# Fitting two helices to a carrier domain

One serine stands out on this target, at the start of a helix, where carrier domains typically bear their phosphopantetheine arm. The target is a carrier domain-containing protein from Actinomycetes, and a 94-residue minibinder meets it through the binder's second and third helices.

Target sequence: MSGPRDDATPPPEPGVAVTEACVRREDLLDTEYEPPDSELEARIAGVEAAVLGIDRVSRTDSFFELGGTSLHAVRICARIERTLGYRALPMWLIECDVLQAFAARIASEGMGVDG

Starting binder: NNSIIPINRIPKKRFDELLREYGEEMGNYLAIGYNLVEELPGLDQFEVEEKSPKTILVRLIPNAPVDPEIIEDMRLAFRRTAEYYGKKFEVEVV

In silico complex, binder last:
Amino acid sequence: MSGPRDDATPPPEPGVAVTEACVRREDLLDTEYEPPDSELEARIAGVEAAVLGIDRVSRTDSFFELGGTSLHAVRICARIERTLGYRALPMWLIECDVLQAFAARIASEGMGVDG
Amino acid sequence: NNSIIPINRIPKKRFDELLREYGEEMGNYLAIGYNLVEELPGLDQFEVEEKSPKTILVRLIPNAPVDPEIIEDMRLAFRRTAEYYGKKFEVEVV
Repeated sequence: MSGPRDDATPPPEPGVAVTEACVRREDLLDTEYEPPDSELEARIAGVEAAVLGIDRVSRTDSFFELGGTSLHAVRICARIERTLGYRALPMWLIECDVLQAFAARIASEGMGVDG
Repeated sequence: NNSIIPINRIPKKRFDELLREYGEEMGNYLAIGYNLVEELPGLDQFEVEEKSPKTILVRLIPNAPVDPEIIEDMRLAFRRTAEYYGKKFEVEVV
């Protein structure tokens, strides 16, 4: 991917999707990776990673620090519903931007029985 | 005074005042729309109108073609937001 890439090679711009998980989380964040702690967290993390174009999302990662935008939030929530069956609102991701917190919000309000 | 507001052309301070004036549910639509106009190539304006106490109209005003899949994601997200607040939801692409 990047052997000849020095700082002179233009990187993908923020908000530009790179196909499949081409961007490494460690190129965006210095914090230690902590894997999702539940199946729900893992499934949501996978949707976030795919929409953001990164290889993985730590349960402690902020959506905004990963380069998330409002358009990403809209697309993530739509995909969560279509693929996982959970109601998810873009404002929940904006308000609860850490993966663990967003997953908890969905578990409390967005699961299929609405309760 | 439920008026249509073209969100992308007002100063941030005025936008924040509108959020407080229109309450949480309308504010959520306005905040999302404000950011989407800046982020999405081809979207010129985003307008929200409360047509009645139960019905929210969202107008997407493009100035170039927008990916239809993105439009459908927006429809779903706004529909779910309106439903969460006990509202019906309409989307119009002008």

Every structure and binding effect here is a computed judgment, with nothing measured. Substitutions are always in the binder, and each variant is compared with the reference, the best design so far.

## The rim and the serine

Could E72D/Y84I cost the binder some of its grip? Prediction: yes, the grip loosens. On the third helix, I84 still touches target L89 and W92 but lacks the hydroxyl that bonds Y84 to target E109. That loss may outweigh the new backbone hydrogen bond between D72 and target R82.

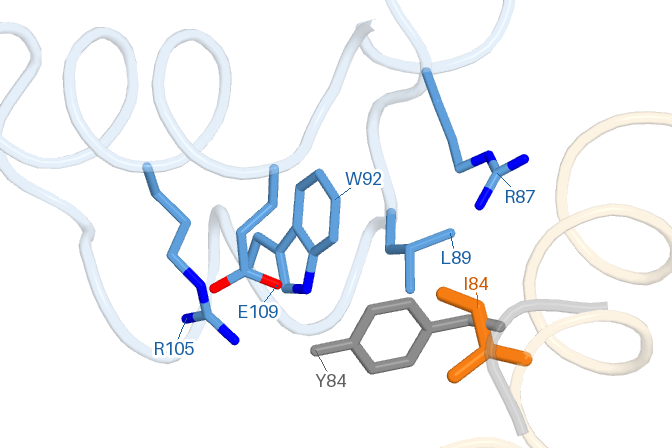
Y84I near target L89, W92 and E109, with the old side chain gray, the new one orange and target residues blue. Only one of the repeated predictions is pictured each time, with dashes for its possible hydrogen bonds; the description keeps to bonds found in a majority of the models.

Does I7L/N28D improve binding? Prediction: yes, and this becomes the reference. Loop position 7 has no steady target contact either way. On the second helix, D28 rests against target M91 as asparagine does, but brings a like charge near target E95, while binder E39 loses its hydrogen bond to target T69. These contacts do not explain the gain.

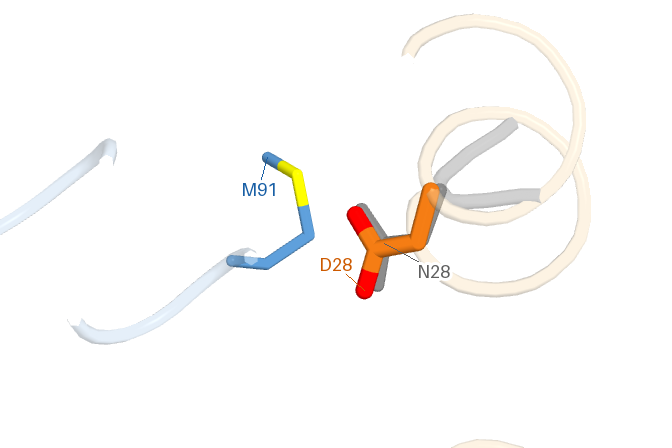
N28D beside target M91.

Is it correct to say that D28P/E39D outperforms the reference? Prediction: incorrect; it underperforms badly. Second-helix E39 hydrogen-bonds to the backbone of target S70 and L71, whereas the shorter D39 keeps only the S70 bond. Binder N35 also loses its bond to that serine. P28 still touches target M91, but proline may strain the helix.

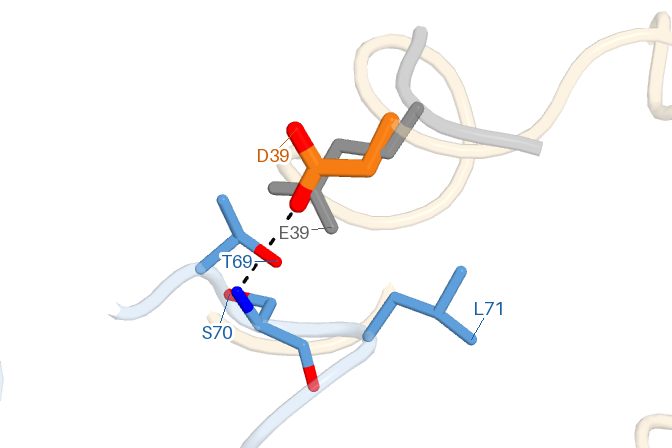
E39D at target T69, S70 and L71.

How would D28N/L76I change engagement with the target? Prediction: it weakens engagement. N28 removes the like charge near target E95, and binder E39 regains its bond to target T69. On the third helix, I76 meets target A78, E81 and R82 just as leucine does. The contacts leave the decline unexplained, though isoleucine is generally less comfortable in helices.

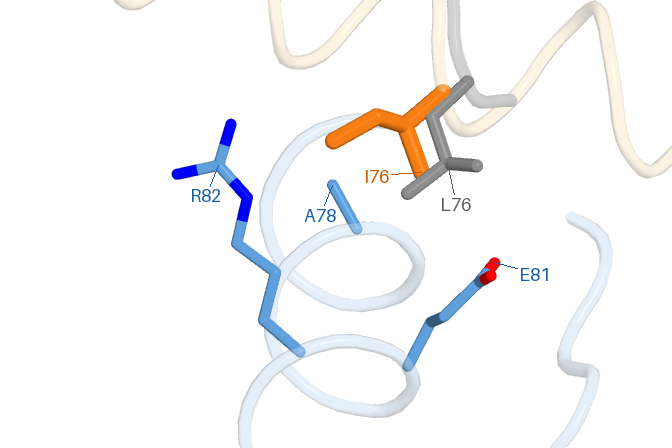
L76I against target A78, E81 and R82.

## The central face

Is L36Q/L76F an improvement over the reference? Prediction: no, a large step backward. In the reference, L36 covers target L71 and V74, and L76 lies against target A78, E81 and R82. The variant cannot be placed reliably, so its contacts are unknown. A polar amide may suit the greasy patch poorly, or the ring may crowd its neighbors.

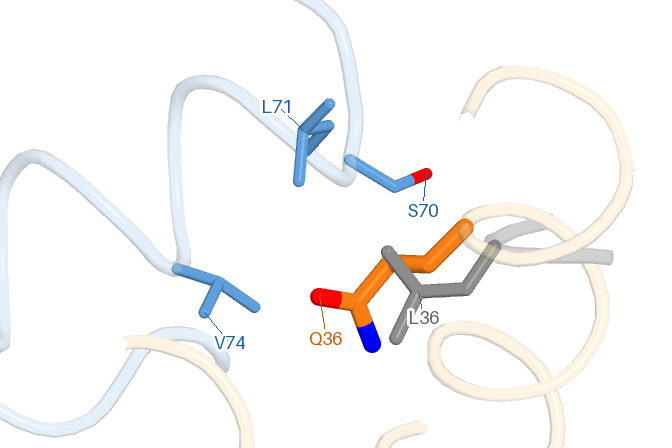
L36Q near target S70, L71 and V74.

Is D73Y/A77W a poorer binder than the reference? Prediction: yes, far poorer. On the third helix, D73 forms salt bridges with target R75 and R82, and little A77 sits against target V74 and P90. With two aromatics there, no dependable binding arrangement emerges. Lost charge and excess bulk are both plausible causes.

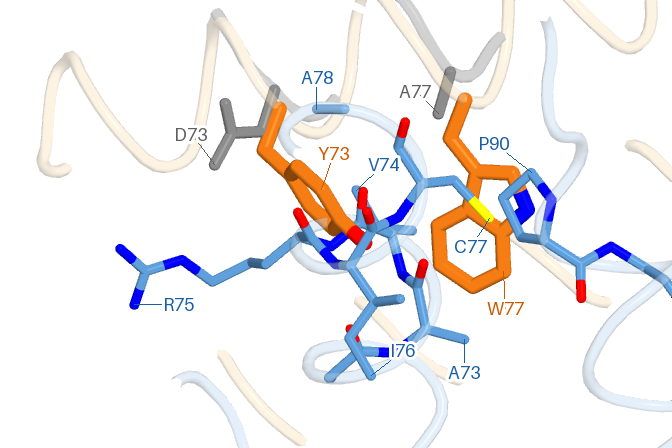
D73Y/A77W laid onto the earlier design's pose, near target V74, R75, A78 and P90.

Could E39Y/D73E cost the binder some of its grip? Prediction: yes, the grip loosens greatly. Y39 touches target T69 but gives up both backbone hydrogen bonds. E73 keeps the charge yet bridges only to target R75, suggesting that length matters too. Binder I32 and R80 also lose packing against target P90 and E81, respectively.

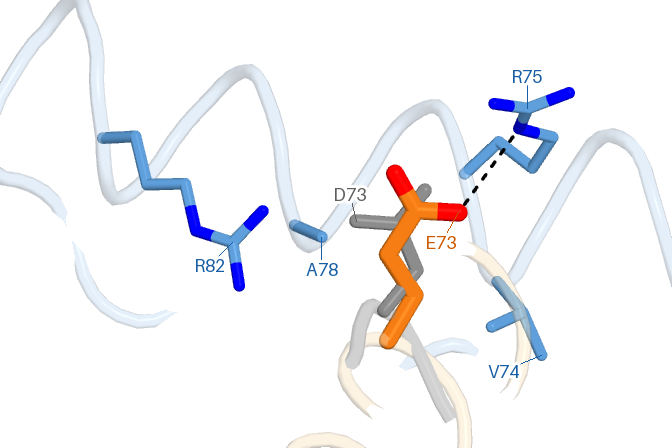
D73E with target R75, A78 and R82.

Does L36I/D73S improve binding? Prediction: no, it makes binding much worse. I36 keeps target L71 and V74 and adds S70. S73, however, touches only target V74, forfeiting both salt bridges, and binder I70 parts from target R75. Losing the acid is the likelier cause, although it is not tested alone.

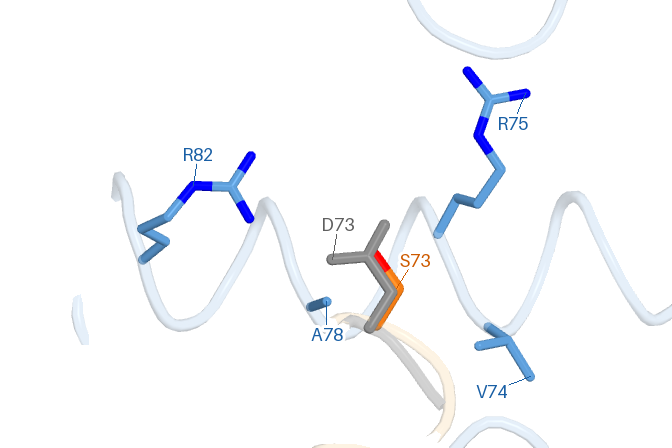
D73S near target V74, R75 and R82.

Is it correct to say that I70R/R80L outperforms the reference? Prediction: incorrect; it falls far short. On the reference's third helix, I70 leans against target R75 and R80 pairs with target E81. The variant's placement is too uncertain to read, but arginine at 70 could repel target R75, and leucine cannot form a salt bridge.

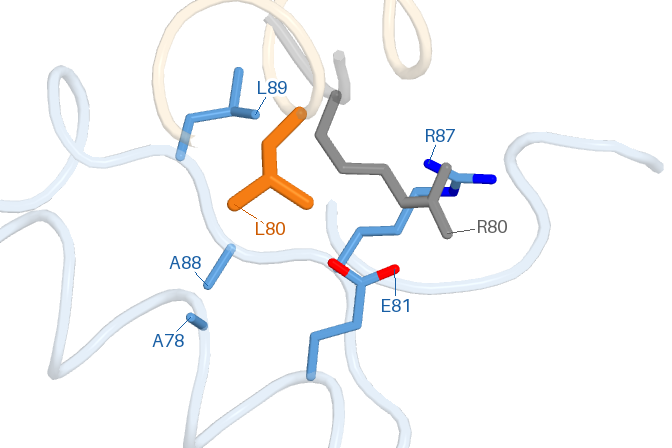
R80L near target E81 and R87.

How would P62F/A77M change engagement? Prediction: it strengthens engagement, giving a new reference. Position 62, on a strand, has no stable target contact before or after. M77 retains alanine's contacts with target V74 and P90 and also reaches C77 and A78. The flexible chain probably fills spare hydrophobic space, though P62F may contribute indirectly.

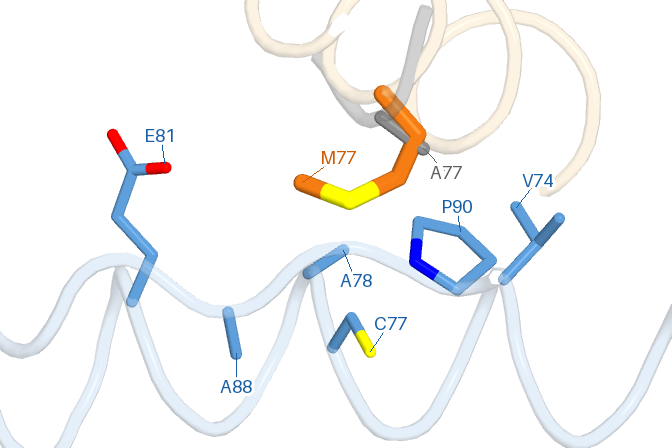
A77M among target V74, C77, A78 and P90.

## The flanks near target M91 and R75

Is A31I/E72D an improvement over the reference? Prediction: yes, and both substitutions carry forward. On the second helix, A31 only grazes target M91, while the larger I31 settles against it. Position 72 just brushes target R82 with either acid. Added hydrophobic contact is a possible explanation, but the pair does not isolate it.

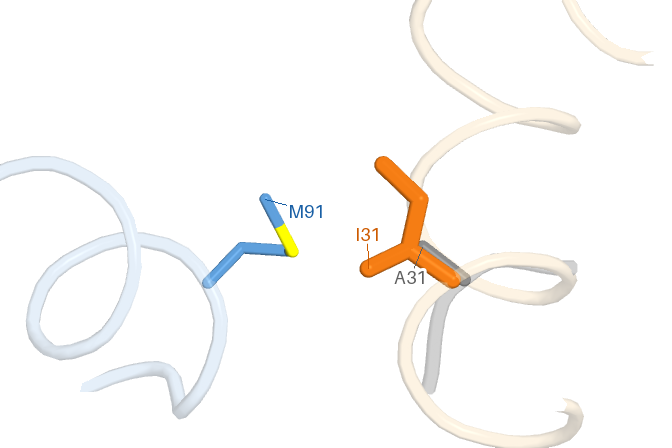
A31I beside target M91.

Is G27S/Y34F a poorer binder than the reference? Prediction: no, a roughly equivalent one, and the reference stays. Neither second-helix position holds a lasting target contact before or after, which may be why adding one hydroxyl and removing another matters little.

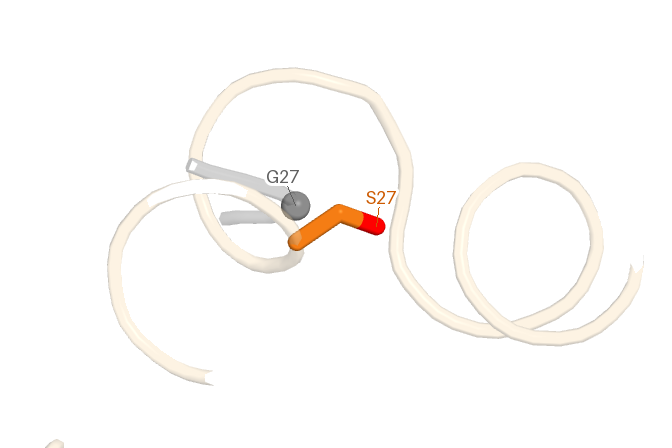
G27S, with no target residue close enough to draw.

Could E69D/I70W cost the binder some of its grip? Prediction: no, the grip stays about as before, and the reference stands. The shorter D69 gives up glutamate's salt bridge to target R75, while W70 keeps isoleucine's contact with R75 and adds target L71. The effects may cancel, or both may be small.

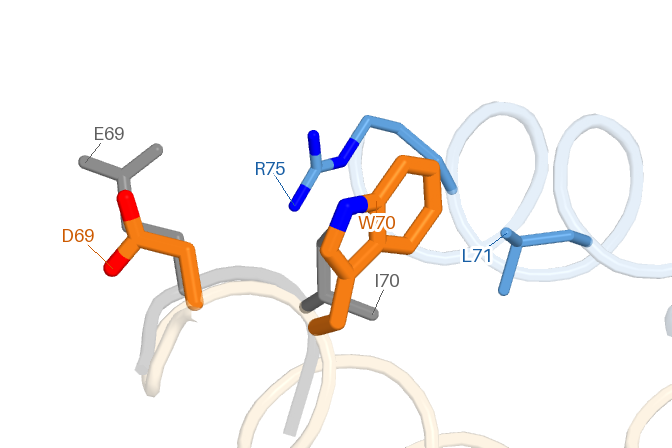
E69D/I70W by target L71 and R75.

## Along the two binding helices

Does E39Q/M77I improve binding? Prediction: no, it makes binding worse. Q39 preserves the backbone hydrogen bonds to target S70 and L71, and I77 touches the same four target residues as methionine. The contacts offer no explanation, but a neutral amide may bond more weakly, or a branched chain may fit less snugly.

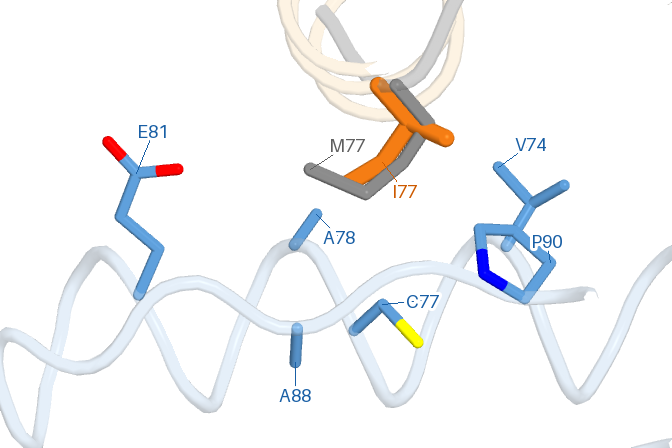
M77I among target V74, C77, A78 and P90.

Is it correct to say that I31T/D72I outperforms the reference? Prediction: incorrect; performance is on par, so neither substitution is kept. T31, branched like isoleucine, still meets target M91, and I72 loses only a glancing contact with target R82. Apparently position 31 tolerates some polarity and position 72 needs no acid.

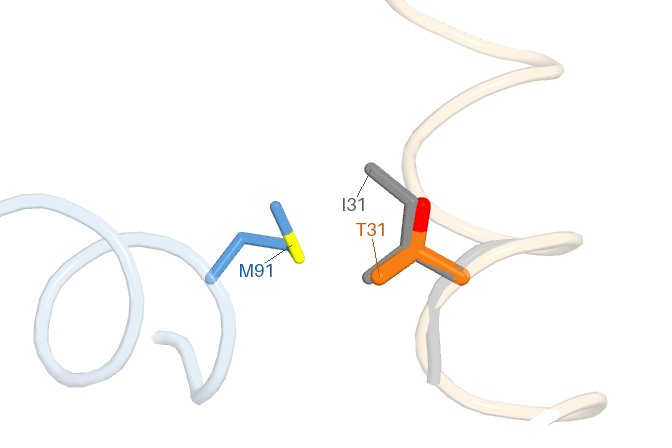
I31T beside target M91.

How would D28F/M77F change engagement? Prediction: it weakens engagement sharply. F28 still touches target M91, but F77 loses target C77 and A78, and the binder shifts. Binder I31 and I32 leave target M91, Y84 leaves target W92, and binder L7 now meets target F64, T69 and I94. Either rigid ring could be displacing the helices.

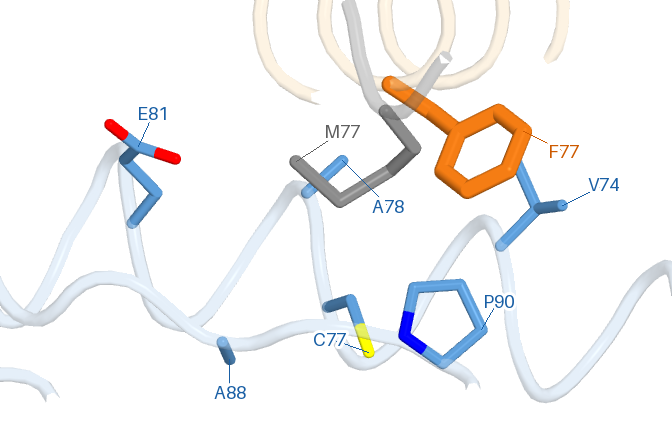
M77F near target V74, C77, A78 and P90.

## What the target wants

The best design carries I7L/N28D/A31I/P62F/E72D/A77M. It is predicted to bind far better than the start, with a confidently modelled interface.

Final binder: NNSIIPLNRIPKKRFDELLREYGEEMGDYLIIGYNLVEELPGLDQFEVEEKSPKTILVRLIFNAPVDPEIIDDMRLMFRRTAEYYGKKFEVEVV

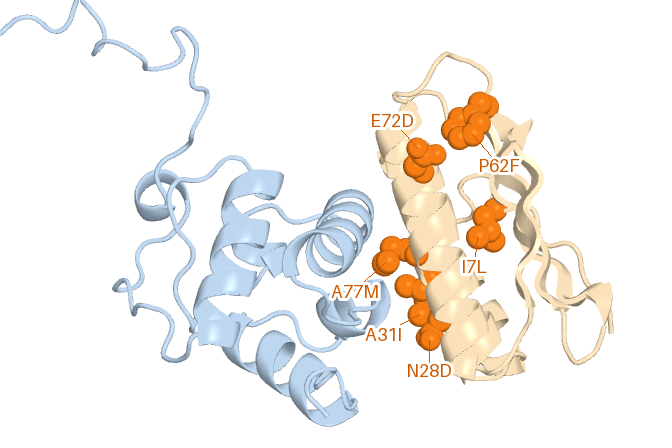
The final complex, target pale blue and binder pale orange, with side chains that differ from the start as orange spheres.

Because substitutions come in pairs, individual preferences remain inferences. The predictions favor a hydrophobic center, with binder M77 against target V74, C77, A78 and P90, L36 against target L71, and L76 beside target A78. Binder I31 and I32 cover target M91, with aspartate nearby at 28.

Around that center, they favor polar groups with the right reach: binder E39 and N35 at target S70, D73 between target R75 and R82, R80 opposite target E81, and Y84 bonding to target E109. Binder positions 27, 34 and 72 appear forgiving.

The predictions discourage aromatic rings at 77, proline at 28, glutamine at 36, arginine at 70, and any tested replacement of E39, D73 or R80.